# Fitting a helical minibinder to a LuxR family regulator

How can a small helical protein cover a surface where greasy side chains lie among charged and polar ones? Burying nonpolar groups is generally favorable, but every polar group that loses its water needs a suitable partner. That is the problem posed by this site on a LuxR family transcriptional regulator from Pseudonocardiaceae, whose sequence here may represent a single domain.

Target sequence: MTATEHYTVVSLGALAAELLEQARTQHARRTARTVVSSTSMRATVIALAEGAQLAEHDAPAAATVHVLTGRVRLHTEDREWMLEGGELVQVPPQRHGLDALTDATVLLTVALR

Starting minibinder, 87 residues: NPLSKKEIKLLEKLIREQFPGKLDEKQFQIVKEIFKKAIENHLSDKEIEKKLKAKAKELSHLLRKKGIFEIIIAIDEIANKIQQANQ

The predicted pose of the binder on its target:
């Protein structure tokens, strides 16, 4: 048996609230915690205080952004998507960024292979 | 705010956890130095992207599978864990 094979239920609502509180006090006004990490996938909760952002950057191979709470703006050079709690979008294949329009939390899921 | 020897050892451990089986020794040293600088100097997203792109050939396999924002978020998570370990 490996010490790393734990399949733990994560309360995304509770974790998101905790991380958002931390984000409000941290210098970058954002924080994150990886909740699933395996050879094939990673899932990370990201909290962004209002006005915080992930600047535009190159697209990953395969990922989704799922908004847990609040509102965010996903944008590329020539397009934007306004997303609210409960909504999910595949990360576009272009350079993109993410802005918190309110205090917001998202779940980023990435295929690793 | 240079990281202590203890904090650097923790950084190394956390990088291996974030990127299991993805980094040979040369790639690991490149990633470690970028993450160390980013954390010590509070580098912006743009500065981190620039450093990663400067090493794009060496890191091509990693960058093909991960977007730069995921790497930036990994840096944020590692920085937070290092801070918490000092409490």
């Amino acid at each position: 048996m490996t010490a790393t094979e734990h399949y733990t239920v994560v309360s995304l609502g509770a974790l998101a609230a905790e991380l958002l509180e931390q984000a409000r006090t941290q210098h970058a006004r954002r924080t994150a915690r990886t909740v699933v990490s395996s050879t094939s996938m990673r899932a990370t909760v990201i909290a962004l205080a209002e006005g915080a952002q992930l600047a535009e950057h190159d697209a990953p191979a395969a990922a989704t952004v799922h908004v847990l709470t609040g509102r965010v703006r996903l944008h590329t050079e020539d397009r934007e998507w306004m997303l609210e709690g409960g909504e999910l979008v595949q990360v576009p294949p272009q350079r993109h960024g993410l802005d918190a329009l309110t205090d917001a939390t998202v779940l980023l899921t990435v295929a690793l292979r | 705010n240079p990281l202590s020897k203890k904090e650097i050892k923790l950084l190394e451990k956390l990088i291996r956890e974030q990127f299991p089986g993805k980094l040979d020794e040369k790639q690991f040293q490149i990633v470690k130095e970028i993450f160390k600088k980013a954390i010590e100097n509070h580098l912006s997203d743009k500065e981190i992207e620039k450093k990663l792109k400067a090493k794009a050939k060496e890191l091509s396999h990693l960058l093909r599978k991960k977007g730069i924002f995921e790497i930036i978020i990994a840096i944020d998570e590692i920085a937070n864990k290092i801070q918490q370990a000092n409490q």

All structures and outcomes here are computed rather than measured, so real binding may differ.

In the starting model, binder helix 4 lies across the target's strands, while D45, E49 and K53 of binder helix 3 form salt bridges with target R30, R95 and D58, respectively. Every mutation is in the binder. Each mutant is compared with the parent sequence, meaning the highest-ranked design up to that point.

## The edge and middle of the helix 4 face

What does N80H do to a helix 4 asparagine that hydrogen-bonds to target Q26? Predicted binding is about the same, and the parent sequence stays. The pose shifts, histidine rests against target H27, and binder D45 loses its hydrogen bond to the backbone of target A55. The new packing may roughly offset the lost bonds.

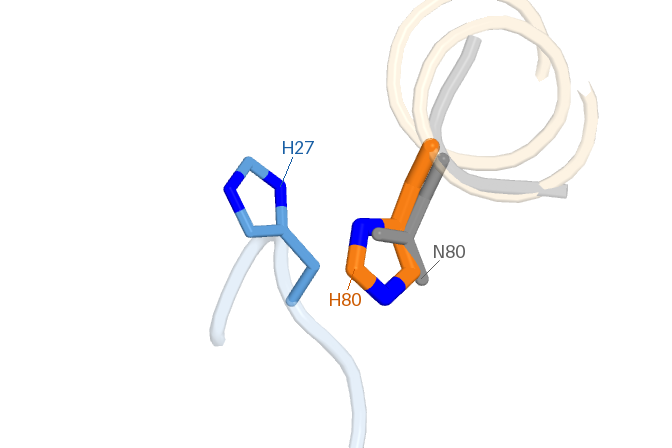
N80H beside target H27, with the old binder laid onto the new pose, the old side chain in gray, the new one in orange and the target residue in blue. These views use one predicted model apiece and draw its polar contacts as dashes; the discussion ignores those that don't recur across predictions.

How does I73L fare in the middle of helix 4, where isoleucine touches target A32? It outperforms the parent sequence by a wide margin in silico and is carried forward. The pose shifts, and leucine reaches target I46 and L54 as well as A32. Binder H42, D76 and E77 gain contacts with target H27, T31 and A32, respectively, while binder E49 leaves target H57. Leucine branches farther from the backbone than isoleucine, which probably lets it enter this nonpolar patch and seat the helix differently.

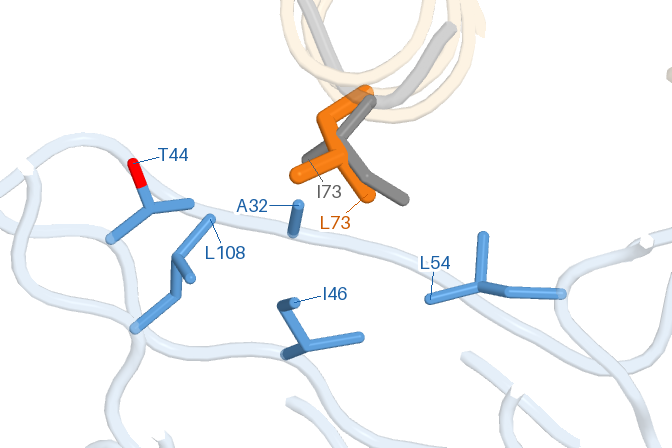
I73L among target A32, T44, I46, L54 and L108.

With leucine lying against target A32, I46 and L54, what follows from L73M? Predicted affinity falls sharply. Methionine touches the same residues, but binder K66 loses contact with target R42, and binder E77 no longer packs against target T34. The local contacts do not explain the drop, though a longer, more flexible chain may cost more to hold in place.

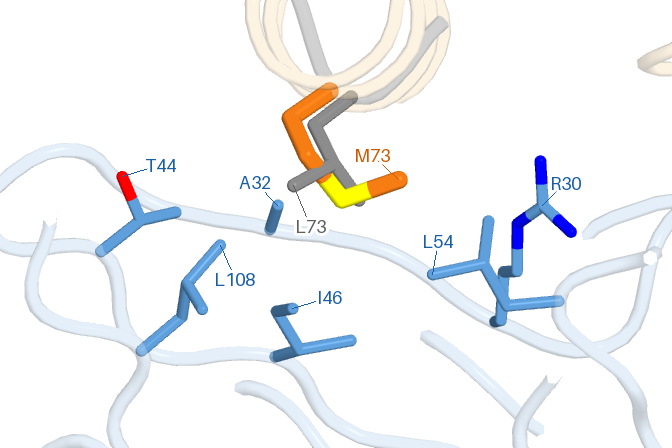
L73M with target A32, I46, L54 and their neighbors.

## The target strand from T31 to T34

What happens with E77I? In the parent sequence, this helix 4 glutamate lies along target A32, R33 and T34 and hydrogen-bonds to both the backbone and side chain of T34. The mutant is far inferior by the score. Isoleucine still touches target A32 and R33, but its side chain cannot form hydrogen bonds, which is probably the main cost. Nearby packing also rearranges, with binder L73 losing target A32.

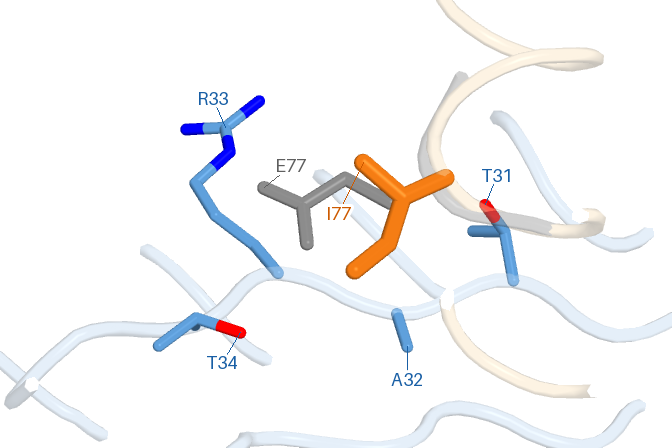
E77I beside target T31, A32, R33 and T34.

How does E77T compare, putting a small hydroxyl-bearing residue in place of the glutamate that bonds to target T34? Predicted binding is much weaker. Threonine touches target A32 and hydrogen-bonds to its backbone, but makes no bond to T34. Polarity alone seems insufficient when the side chain is too short to reach the same partner.

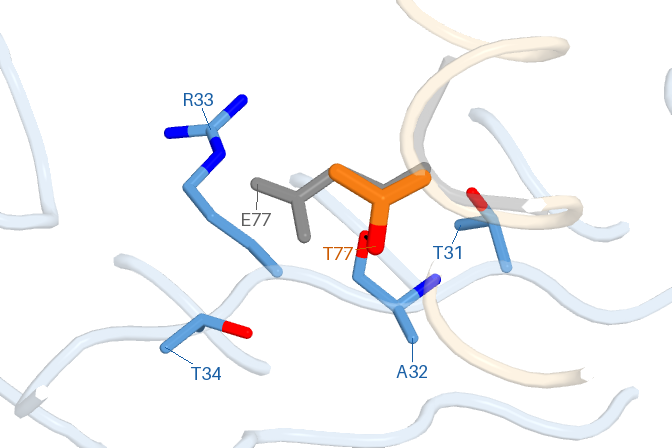
E77T along the target strand from T31 to T34.

And E77V, which gives valine the glutamate's place along target A32, R33 and T34? It underperforms badly in silico, so E77 stays. Valine only grazes target T31 and A32, and several neighboring contacts are traded for others. Being both short and nonpolar, it presumably has no way to replace the bonds to target T34.

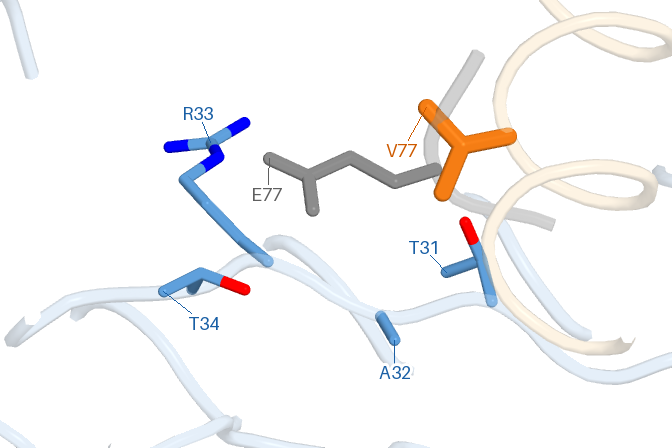
E77V with target residues T31 through T34.

## The nonpolar patch around target L54

What comes of L73V, which shortens the side chain touching target A32, I46 and L54? A large fall in predicted affinity follows. Valine retains only I46 from that set, and binder K66, D76 and N80 lose packing against target R42, T31 and Q22, respectively. Like the original isoleucine, valine branches next to the backbone and appears unable to span the patch. Taken with methionine, this suggests that both reach and shape matter.

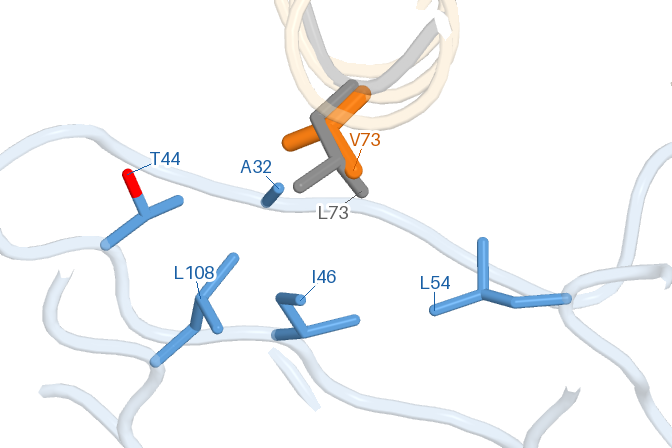
L73V facing target A32, T44, I46, L54 and L108.

One helical turn away, what does F69L do to a position whose ring meets target H57 and L108? Predicted binding is stronger, and this mutant becomes the parent sequence. Leucine keeps those partners and adds target L54, which binder L73 also touches. A branched aliphatic group may follow this surface more closely than a flat ring does.

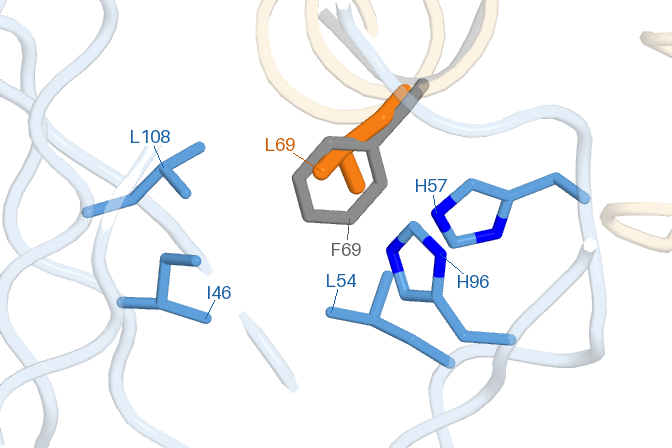
F69L among target I46, L54, H57, H96 and L108.

## Around target Q26, H27 and H57

What is the effect of N80T? In the current parent sequence, the asparagine hydrogen-bonds to target Q22, Q26 and T31, a richer network than it has in the starting design. The mutant is inferior by the score. Threonine touches target Q22 and keeps the bond to T31, but loses the bonds to the glutamines. A new hydrogen bond from the backbone of binder D76 to target T31 apparently does not make up for the missing amide.

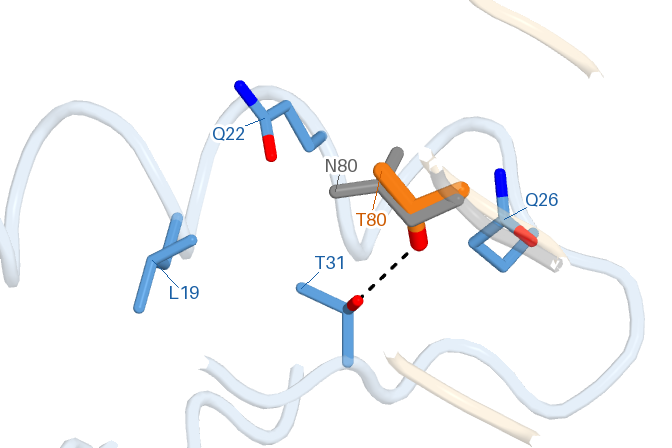
N80T near target L19, Q22, Q26 and T31.

What if N80G removes the side chain that links target Q22, Q26 and T31? Predicted affinity falls. The glycine backbone hydrogen-bonds to target Q22 and Q26, but the link to T31 is gone, as is the bond from binder Q83 to target Q26. The thinner network and glycine's low preference for helices may both contribute.

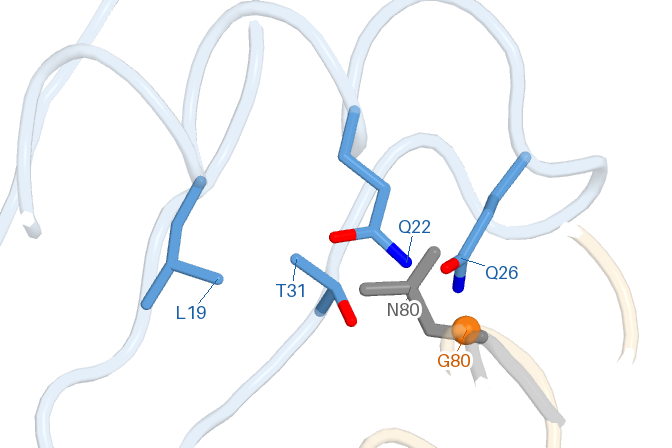
N80G with target L19, Q22, Q26 and T31.

How does the design respond to H42D, in a binder loop where histidine leans against target H27? It underperforms heavily in silico. Aspartate still touches H27, while binder K66 loses contact with target R42 and binder N80 loses its bond to target T31. A like-charge approach between binder K81 and target R33 also disappears. A small carboxylate may be a poor substitute for a ring here, with effects that spread along the interface.

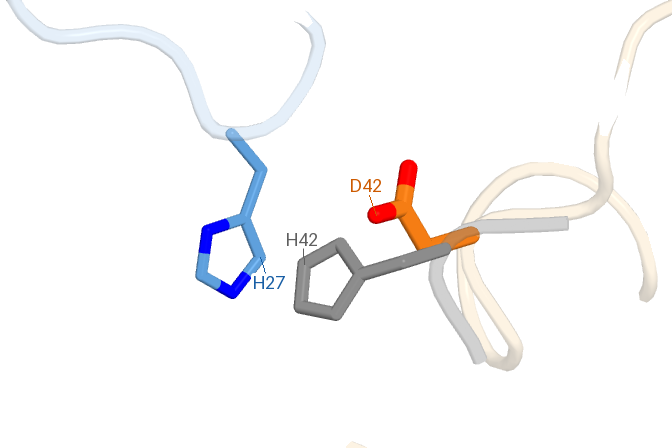
H42D next to target H27.

Back on helix 4, what does L69V do where leucine meets target L54, H57 and L108? Predicted binding becomes far weaker. Valine keeps L54 and H57 but no longer reaches L108, and binder N80 loses its bond to target T31. Phenylalanine and valine each miss part of the surface that leucine covers, which may explain why both rank below it.

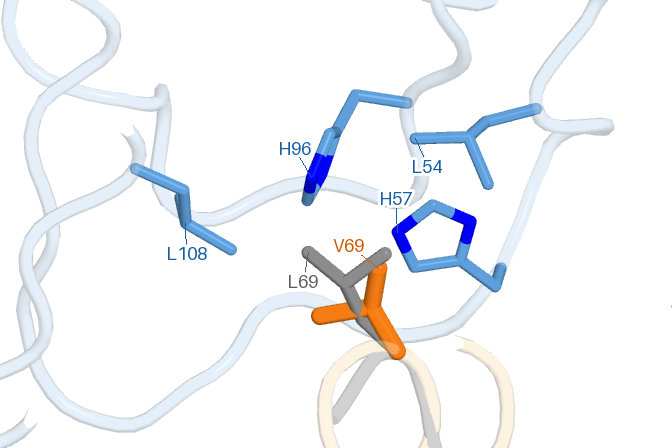
L69V beside target L54, H57, H96 and L108.

Does A79T matter, at a helix 4 alanine that just brushes target Q26? Predicted affinity is essentially unchanged, and the parent sequence keeps alanine. Threonine makes the same glancing contact, so this position probably lies too far toward the edge for a modest change to count.

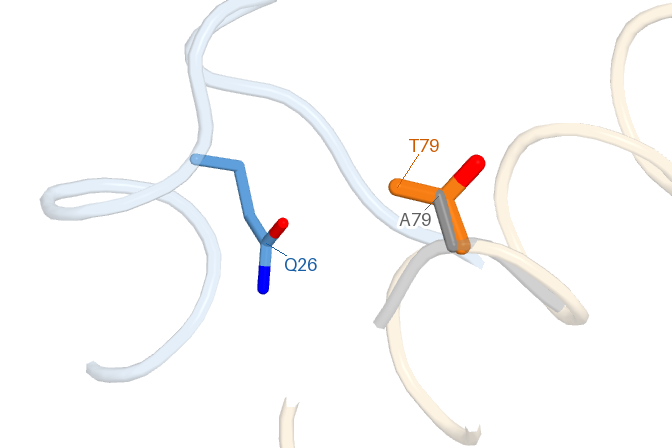
A79T near target Q26.

What about H42T, which replaces the loop histidine touching target H27 with a small neutral residue? By the score, it is inferior to the parent sequence. Threonine also touches H27, so the contacts offer no clear explanation. Since aspartate and threonine both rank lower, histidine's broad ring may simply fit this neighbor better.

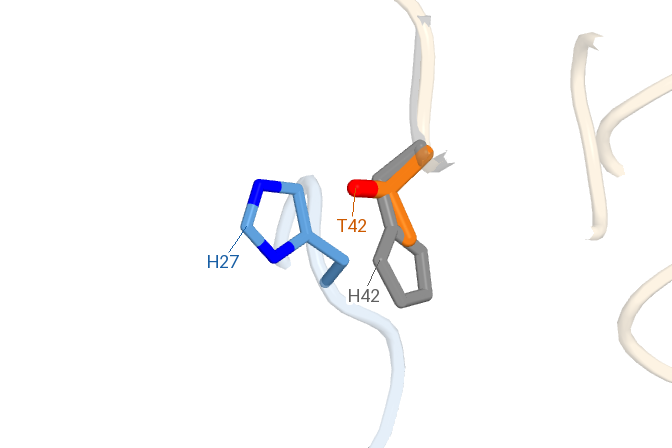
H42T alongside target H27.

## The polar side of helix 4

How does E77N fare? The glutamate now forms a salt bridge with target R33 in addition to its hydrogen bonds to T34. Predicted affinity drops steeply. Asparagine bonds instead to target T31 and the backbone of A32, while binder L69 and E70 lose contact with target L108 and V110, respectively. Every replacement tried at position 77 gives up the T34 bonds, suggesting a need for glutamate's length together with its hydrogen-bond acceptors.

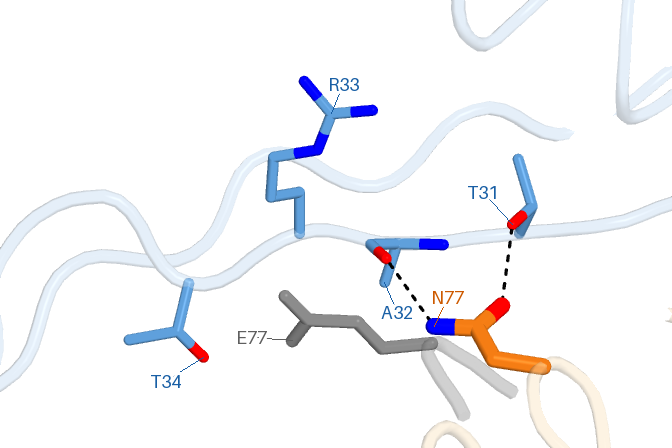
E77N facing target T31, A32, R33 and T34.

What does D76Y do to an aspartate that forms a salt bridge with target R30 and touches T31? The mutant is greatly inferior by the score. Tyrosine hydrogen-bonds to target R30 and lies against R30, T31 and L54, but the charge pair is gone and binder L69 loses target L54. The large ring may intrude on neighboring packing while offering arginine only a neutral partner.

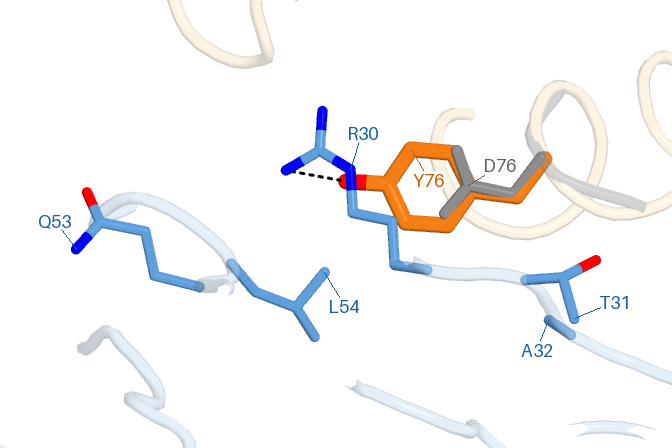
D76Y among target R30, T31, A32, Q53 and L54.

What happens when N80Q lengthens the amide that bonds to target Q22, Q26 and T31? It strongly underperforms the parent sequence in silico. Glutamine touches target Q22 and Q26 but hydrogen-bonds only to Q26, and binder E77 loses packing against target T34. The extra methylene probably puts the amide out of register. The earlier tolerance of histidine fits this reading, because the fuller network is absent from the starting pose.

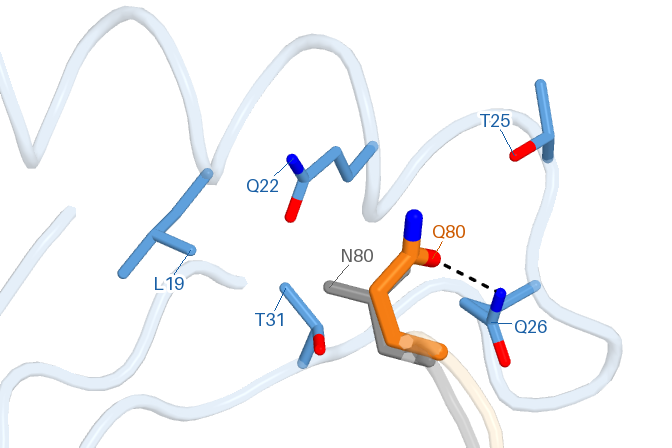
N80Q with target L19, Q22, T25, Q26 and T31.

And D76E, which keeps the charge but extends the acid that pairs with target R30 and touches T31? Predicted binding is much weaker. The salt bridge survives, but the T31 contact is lost, and binder E77 no longer packs against target A32 and R33. As with tyrosine, a larger residue at position 76 seems to disturb its neighbors.

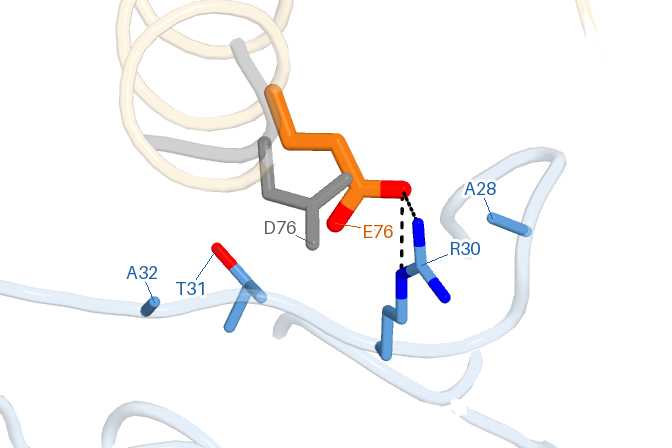
D76E beside target A28, R30, T31 and A32.

## The surface at target R42 and V110

What results from E70L, at a helix 4 glutamate that touches target R42 and V110 and forms a salt bridge with the arginine? Predicted affinity rises, and the mutation is kept. Leucine gives up the salt bridge but lies against both residues. Binder Q18, in helix 1, now hydrogen-bonds to target R42 through its backbone and side chain, and binder K65 bonds to the backbone of target T39, while binder K66 stops packing against R42. Leucine probably suits the valine and the arginine's hydrocarbon stem, leaving the charged tip to another polar partner.

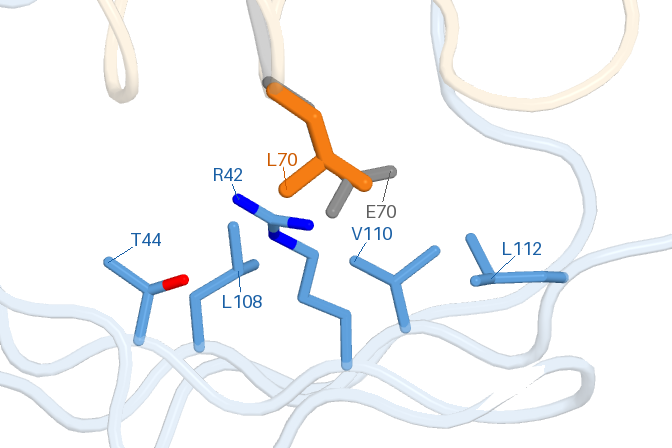
E70L among target R42, T44, L108, V110 and L112.

## The interface as a whole

The highest-ranked design carries F69L/E70L/I73L and far outperforms the starting design in silico. Its interface is predicted with confidence.

Final sequence: NPLSKKEIKLLEKLIREQFPGKLDEKQFQIVKEIFKKAIENHLSDKEIEKKLKAKAKELSHLLRKKGILLIILAIDEIANKIQQANQ

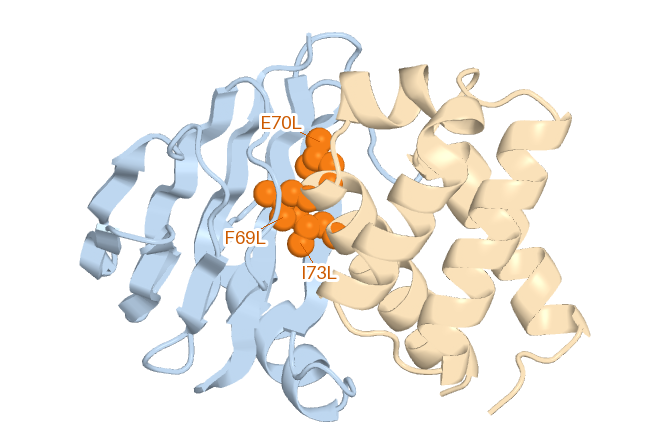
The whole final complex, with the target in pale blue, the binder in pale orange and the side chains of F69L/E70L/I73L as orange spheres.

The predictions favor a cluster of leucines on binder helix 4. L69 covers target L54, H57 and L108, L70 meets target R42 and V110, and L73 spans target A32, I46 and L54. Being nonpolar is not enough, since phenylalanine or valine at 69 and isoleucine, valine or methionine at 73 all rank lower.

Beside this cluster, they favor polar side chains of particular lengths: binder D76 for target R30, binder E77 for target T34, and binder N80 for target Q22, Q26 and T31. Histidine is preferred at binder position 42, against target H27, while position 79 accepts alanine or threonine. The helix 3 salt bridges persist in the final model, although no mutant tests them.

The changes to avoid, by these predictions, are shortening the leucines at 69 and 73, enlarging D76, swapping binder H42 for a small polar residue, and breaking the hydrogen bonds of E77 or N80. Even a mutation that keeps the same charge or amide can greatly weaken predicted binding when it moves that group by a single carbon.